The target is a PIN domain-containing protein from Betaproteobacteria.

Target sequence: MASALIDASALAALFGRNPIQTQKYDELLALASLEHWALATTWPCVAKACALIAPPGRFALLNWLGKEAIFIFPFEQTALLDFSALMMRHTHPPKDEAGQKGGESEMDLAEASLYRLAVETGVTRIMTLDGLDFARYRLPDGRQFEIL

Starting binder sequence: AARLLERFLEALRASVSEETYEELARAFRARFFRRPSDDDDDDDDDFDDEDMSPEEFFRLLAELSRLLRRFGFSEAEAQRLIREAFA

The predicted pose of the binder on its target:
């Protein structure tokens, strides 16, 4: 069965006001339906997506998720230890030799939860507008996320 | 779900010693094997895998990973084995 993860930025784009971004993810969801992809996100990604979009789209997102359009993976409380360790390791950007403003990149809770879901399930295909951020991460087996 | 588990077990057999495989296969089958063909209508016992819900799919993958780690596999090894089985 084909599968993919969806991060907060993609969830927000589905219900945001940028028609190019909305159309991209509508097309990906249509393909996922046609090919029977298993789709998942995490509760931190839902919370972040709600913060990113205005109330009309926010309520549409919540209603859509409430109809079980995708699975929201329920991490147990102890997963917070893993999230904390991941976020701590990714709080400082990789230092280049110049030590300059190489773009400060801090893994947030939503990204940590998706990284952990990828590790727990082996699913590395991801719908995200933050592909540059996810491209920098390396999974424990050395592979990268596959940005859709 | 039964087809996905068997596919995983075939990939596992290729990746570990025979002795380790037998222990793991026993544990995985005891955890996941049951009731494959209780349906009343079936000449088609093997259709279940394509009807698996996203929740069942992601939970199965996570449980396989957890069980592998219980047997001493690293996170990297578990991730690789699951990805190879379902690639």
């Amino acid at each position: 069965m084909a599968s993919a993860l969806i991060d907060a930025s993609a969830l927000a784009a589905l219900f945001g006001r940028n028609p190019i971004q909305t159309q991209k993810y509508d097309e990906l969801l249509a393909l996922a339906s046609l090919e029977h992809w298993a789709l998942a996100t995490t509760w931190p990604c839902v919370a972040k997506a709600c913060a990113l979009i205005a109330p009309p789209g926010r309520f549409a997102l919540l209603n859509w998720l409430g109809k079980e359009a995708i699975f929201i993976f329920p991490f147990e409380q102890t997963a917070l230890l893993d999230f904390s360790a991941l976020m701590m390791r990714h709080t400082h950007p990789p230092k280049d030799e110049a030590g300059q403003k190489g773009g400060e990149s801090e893994m947030d809770l939503a990204e940590a939860s998706l990284y952990r879901l990828a590790v727990e399930t082996g699913v590395t295909r991801i719908m995200t507008l933050d592909g540059l951020d996810f491209a920098r991460y390396r999974l424990p087996d050395g592979r990268q996320f596959e940005i859709l | 779900a039964a087809r996905l588990l068997e596919r995983f077990l075939e990939a596992l057999r290729a990746s570990v010693s025979e002795e380790t495989y037998e222990e793991l296969a026993r544990a995985f089958r005891a955890r996941f094997f049951r009731r494959p063909s209780d349906d009343d209508d079936d000449d088609d016992d093997d259709f279940d895998d394509e009807d698996m819900s996203p929740e069942e799919f992601f939970r199965l993958l996570a449980e396989l990973s957890r069980l592998l780690r219980r047997f001493g596999f690293s996170e990297a090894e578990a991730q690789r084995l699951i990805r190879e089985a379902f690639a």

All structures and binding effects here are computed rather than measured, and may be mistaken.

## Step 1: S65N

Problem: Binder S65, in helix 3, lies against target E120. Assume S65N is introduced. Is binding predicted to drop?

Solution: No, it is predicted to rise, and this variant becomes the current lead. N65 still meets E120, while binder R69 loses its salt bridge to that residue. The longer amide may fit better, but the contacts don't explain the gain.

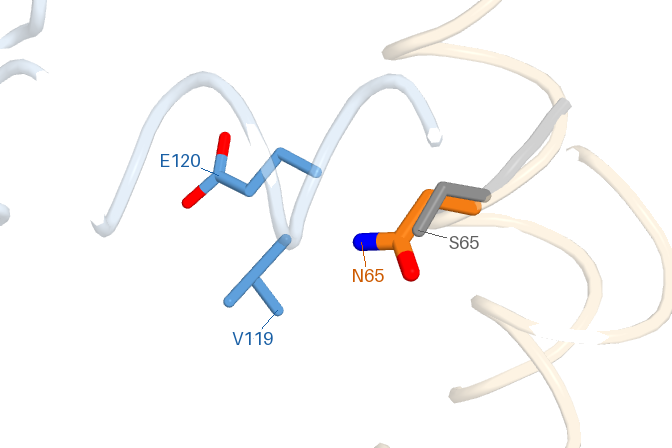
S65N beside target V119 and E120, with the old side chain gray, the new one orange and target residues blue. Here and below, any dashes link polar atoms that lie close in one sampled model; the discussion ignores those that don't recur across predictions.

## Step 2: F58I

Problem: Binder F58, in helix 3, nestles among target L5, A38, L39, A40, F71, F73, T121 and V123. Does F58I undermine the current lead's predicted binding?

Solution: Yes, severely, and no reliable binding arrangement emerges. Isoleucine is hydrophobic too, but probably too short and branched to fill this pocket as a flat ring does.

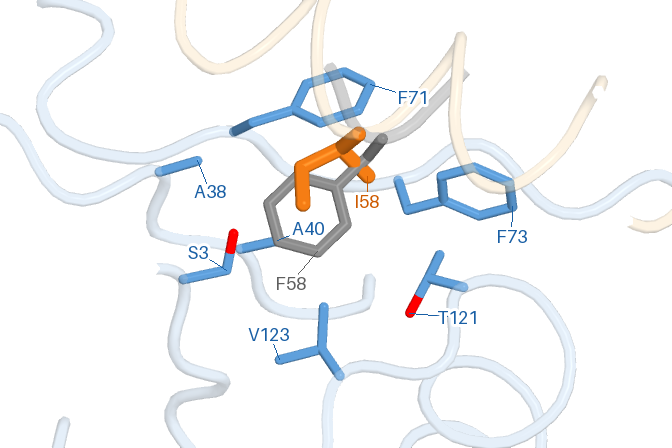
F58I among target A38, A40, F71, F73 and V123.

## Step 3: P54S

Problem: Binder P54, in helix 3, touches target A38. Is the P54S variant predicted to bind more strongly?

Solution: Yes, it appears to, and it becomes the current lead. S54 keeps the A38 contact and adds a hydrogen bond to the target backbone at L39. Proline cannot donate such a bond, which plausibly explains the gain.

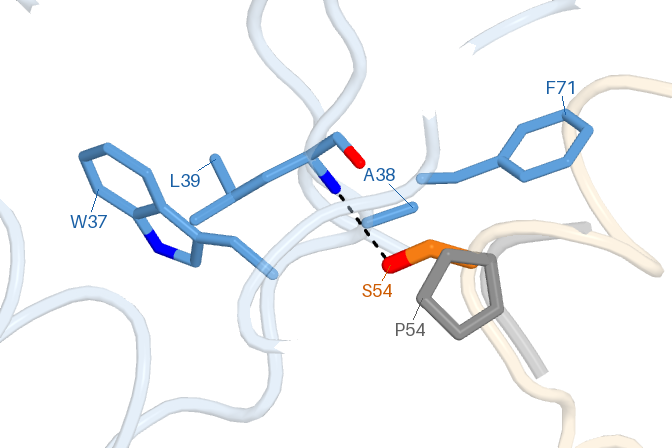
P54S near target W37, A38 and L39.

## Step 4: S54V and R59D

Problem: Binder S54 meets target A38 and L39, and binder R59 leans on target F71. Is S54V with R59D predicted to be beneficial, detrimental or neutral?

Solution: Strongly detrimental, with no dependable model of the complex. Valine lacks serine's hydroxyl, and aspartate puts a short, charged group beside an aromatic ring. Either could be responsible.

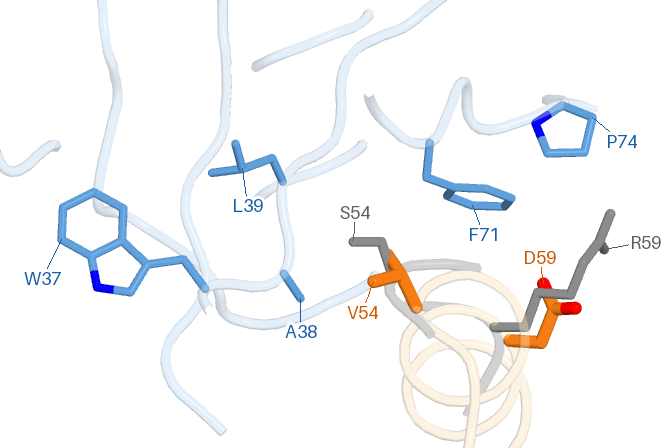
S54V and R59D with target A38, L39 and F71.

## Step 5: F58A

Problem: Binder F58 occupies the pocket that includes target L5, A40, F71 and V123. Does predicted binding survive F58A intact?

Solution: No, it weakens sharply, and the binder's placement becomes uncertain. A methyl group would leave the pocket largely empty. Together with F58I, this suggests that the ring anchors the interface.

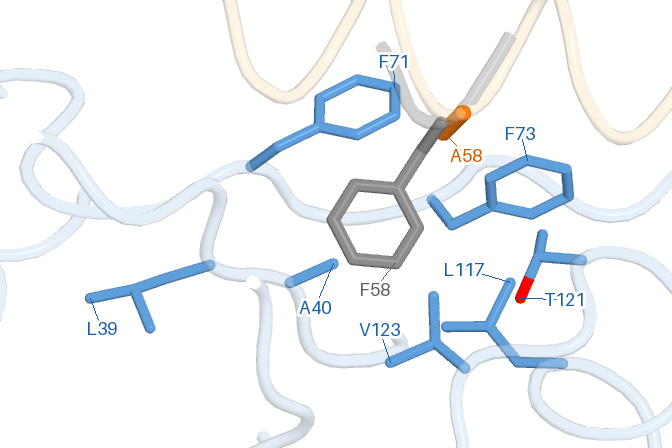
F58A, laid onto the earlier design's pose, near target A40, F71, F73 and V123.

## Step 6: N65R

Problem: Binder N65 rests against target E120. Is N65R tolerated without loss of predicted affinity?

Solution: No, predicted affinity falls, so N65 stays. R65 forms a salt bridge with E120 but also approaches the positive target R116, and binder E75 loses touch with target V119. Repulsion and bulk may outweigh the new charge pair.

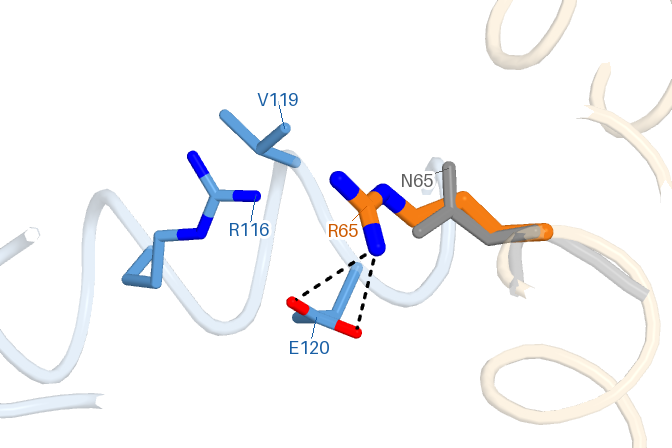
N65R beside target R116, V119 and E120.

## Step 7: Q79L

Problem: Binder Q79, in helix 4, touches target V119 and D141 and hydrogen-bonds to the D141 backbone. Assuming Q79L is introduced, is binding predicted to drop?

Solution: No, it is predicted to stay about level, and the current lead stands. L79 retains only the D141 contact, without the hydrogen bond, so that bond seems dispensable here.

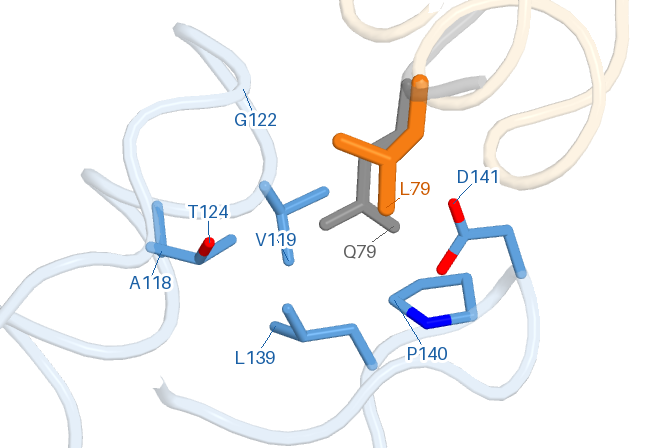
Q79L near target V119, P140 and D141.

## Step 8: L61H and Q79I

Problem: Binder L61, in helix 3, touches target T121, while binder Q79 meets target V119 and D141. Do L61H and Q79I undermine predicted binding?

Solution: Yes, and the pair is dropped. H61 hydrogen-bonds to the T121 backbone, and I79 touches V119, P140 and D141. Binder N65 gains a hydrogen bond to the V119 backbone, but binder R69 nears the like-charged target R116. That repulsion, or burying a polar histidine, may cost more than the bonds return.

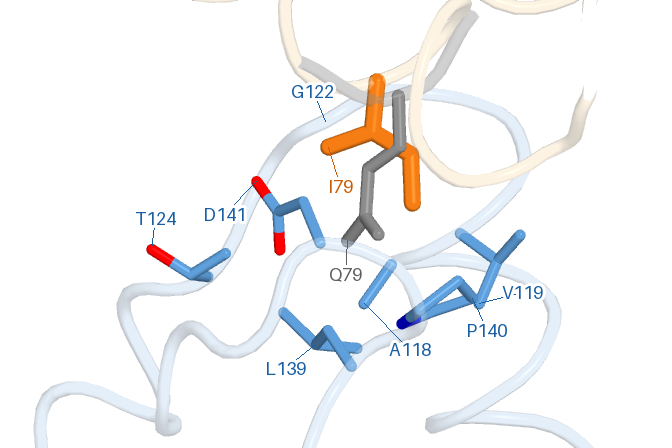
Q79I near target V119, P140 and D141.

## Step 9: F58L, L61F, E75W and R83M

Problem: Binder F58 fills its pocket and L61 touches target T121. In helix 4, binder E75 and R83 form salt bridges with target R116 and D141, respectively. Is a variant with F58L, L61F, E75W and R83M predicted to bind more strongly?

Solution: No, it appears to bind far more weakly, with no trustworthy placement. Losing the F58 ring is a likely cause, given steps 2 and 5, though the other mutations may contribute.

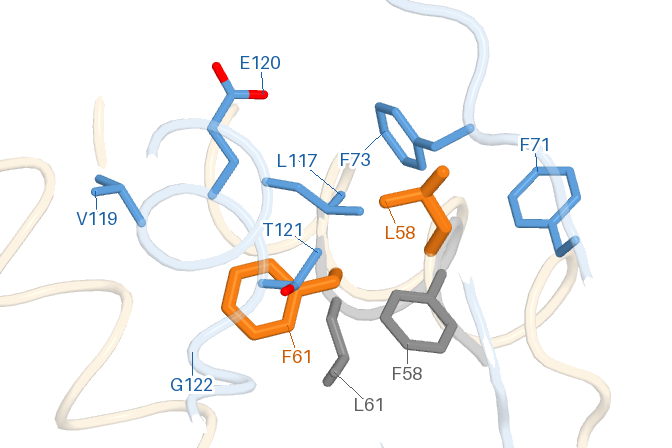
F58L and L61F, laid onto the earlier design's pose, near target F71, F73 and T121.

## Step 10: E55R and R83G

Problem: Binder E55, in helix 3, touches target F71. Binder R83 pairs with target D141 but also sits against the positive target R143. Which predicted label suits E55R with R83G: beneficial, detrimental or neutral?

Solution: Beneficial, and both enter the current lead. R55 keeps F71 and forms a salt bridge with target E68. G83 only grazes target G122 and R143, while binder R80 gains contact with D141. The new charge pair, relief of repulsion from R143, or both may account for the gain.

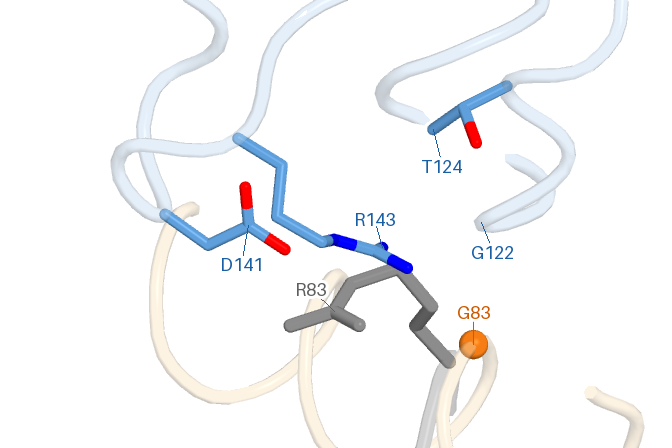
R83G near target G122, D141 and R143.

## Step 11: R59L and A62Y

Problem: In helix 3, binder R59 touches target F71 and binder A62 touches target F73. Does predicted binding survive R59L and A62Y intact?

Solution: Yes, it is about unchanged, and the pair is not kept. L59 reaches F71 and F73, while Y62 meets F73 and target E120. Broader contact brings no evident net benefit.

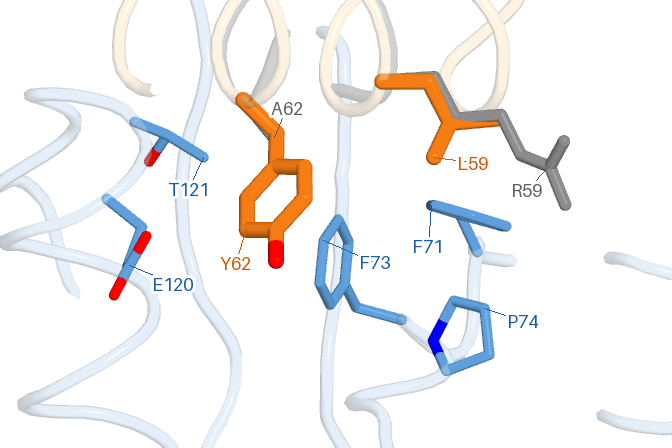
A62Y and R59L beside target F71, F73 and E120.

## Step 12: E10A

Problem: Binder E10, in helix 1, has no lasting contact with the target. Is E10A tolerated without loss of predicted affinity?

Solution: Yes, predicted affinity is essentially unchanged, and the current lead stands. A10 also stays clear of the target, which probably explains the indifference, although binder A76 loses contact with target D141.

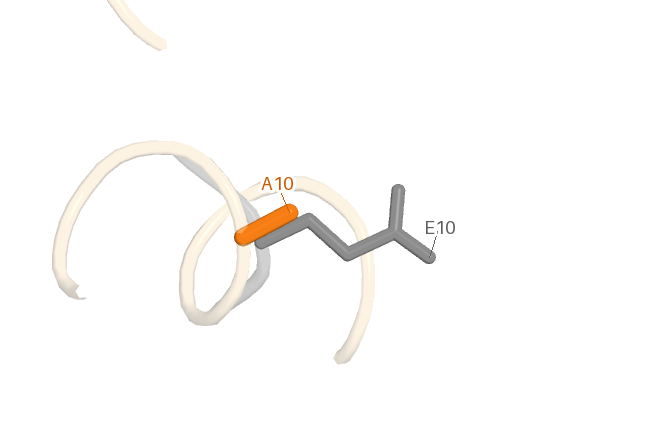
E10A, with no target residue close enough to draw.

## Step 13: L61Y and A62Y

Problem: Binder L61 and A62 touch target T121 and F73, respectively. Suppose L61Y and A62Y are introduced. Is binding predicted to drop?

Solution: Yes, steeply. Y61 keeps T121, Y62 meets F73 and E120, and binder F58 gains target L117. However, binder E75 and Q79 lose target V119, and binder A76 loses target D141, suggesting that the added bulk displaces helix 4. Since A62Y was tolerated alongside R59L, suspicion falls on Y61 or on the adjacent rings together.

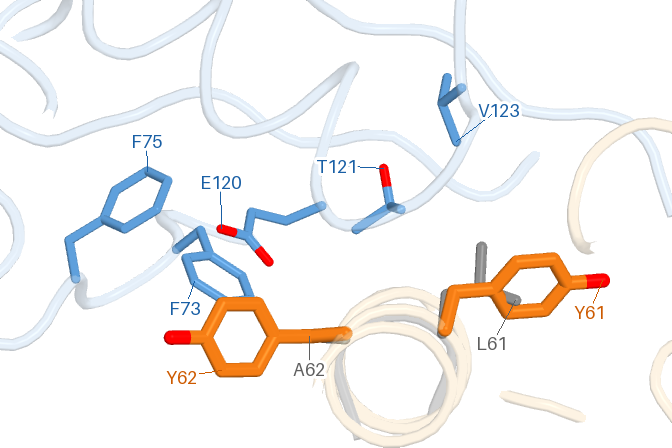
A62Y and L61Y near target F73, E120 and T121.

## Step 14: S54Y and R80Y

Problem: Binder S54 touches target A38 and hydrogen-bonds to the L39 backbone, while binder R80, in helix 4, touches target D141. Do S54Y and R80Y undermine predicted binding?

Solution: Yes, and neither is kept. Y54 spreads over target W37, A38, L39 and I70, bonding to the backbone of W37 instead of L39. Y80 still touches D141. Losing serine's bond or the positive charge near D141 could each matter.

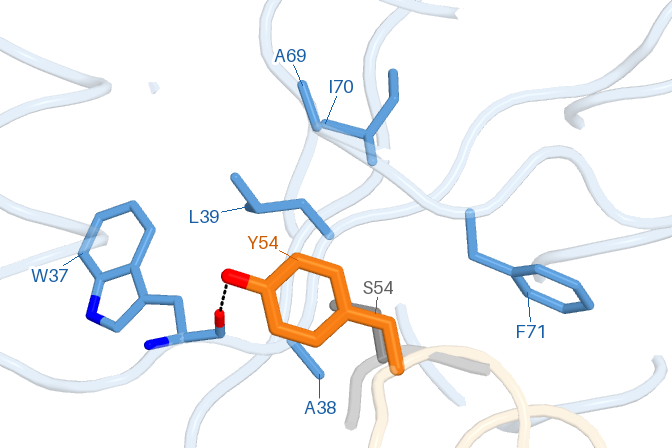
S54Y beside target W37, A38, L39 and I70.

## Step 15: F57Y, E75Q, A76F and I82V

Problem: Binder F57, in helix 3, lies against target M1, S3 and A38. In helix 4, binder E75 pairs with target R116, A76 touches target P140 and D141, and I82 brushes target T121. Is a variant with F57Y, E75Q, A76F and I82V predicted to bind more strongly?

Solution: No, it appears to bind much more weakly. Y57 adds a hydrogen bond to the M1 backbone, and F76 and V82 keep their predecessors' contacts. Q75 loses the salt bridge, while binder Q79 loses its hydrogen bond to D141 and binder R80 loses touch with it. The missing salt bridge is a plausible cause, but is not tested alone.

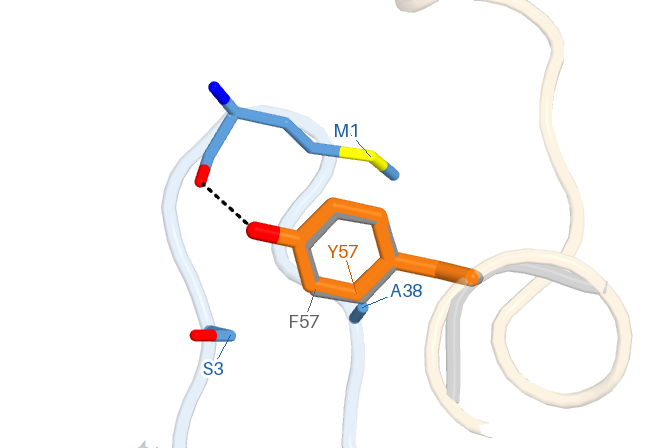
F57Y beside target M1, S3 and A38.

## Step 16: F33A, D41L, L60F and F86Q

Problem: Binder loop residues F33 and D41, and L60 in helix 3, have no persistent target contact. Binder F86, in helix 4, skims target M1. Are F33A, D41L, L60F and F86Q together predicted to be beneficial, detrimental or neutral?

Solution: Beneficial, and all are kept. Q86 hydrogen-bonds to the target backbone at T121, while binder A76 and R80 lose contact with target D141. The new bond may help, but so might the other mutations, which make no steady target contact yet could alter the binder's fold.

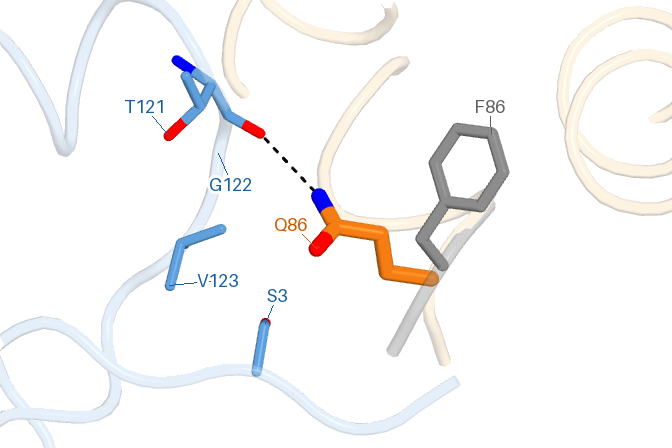
F86Q near target T121, G122 and V123.

## What this target wants

The best design comes from step 16 and is predicted to bind far better than the start. It carries F33A, D41L, P54S, E55R, L60F, S65N, R83G and F86Q.

Final binder sequence: AARLLERFLEALRASVSEETYEELARAFRARFARRPSDDDLDDDDDFDDEDMSSREFFRFLAELNRLLRRFGFSEAEAQRLIGEAQA

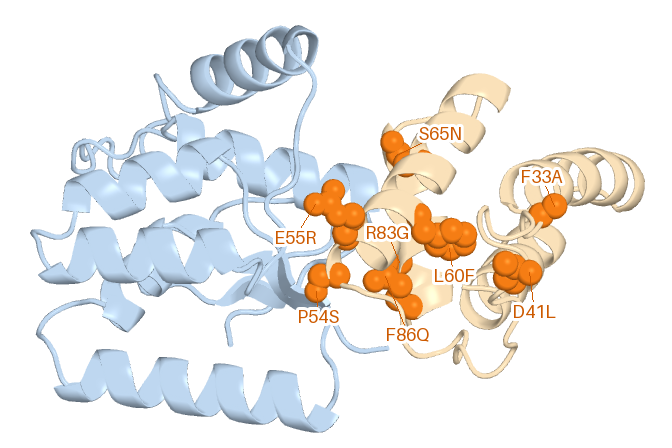
The final complex, with the target pale blue, the binder pale orange and side chains that differ from the start as orange spheres.

Above all, the predictions favor phenylalanine at binder position 58, filling the hydrophobic pocket around target L5, A40, F71, F73 and V123. Along the same helix, they favor a small hydrogen-bond donor at 54 for the target's L39 backbone and a neutral amide at 65 beside target E120. Binder F57 and L61 supply flanking nonpolar contact.

In helix 4, the favored design keeps an acid at 75 facing target R116 and places glutamine at 86 by the target's T121 backbone, while 79 accepts glutamine or leucine. Support for E75, Q86, R55 and G83 comes only from combined mutations, and R55's salt bridge to target E68 is absent from the final model.

The predictions argue against shrinking F58, bringing positive charge near target R116 and, more tentatively, placing rings at 61. Extra contacts alone do not ensure better predicted binding.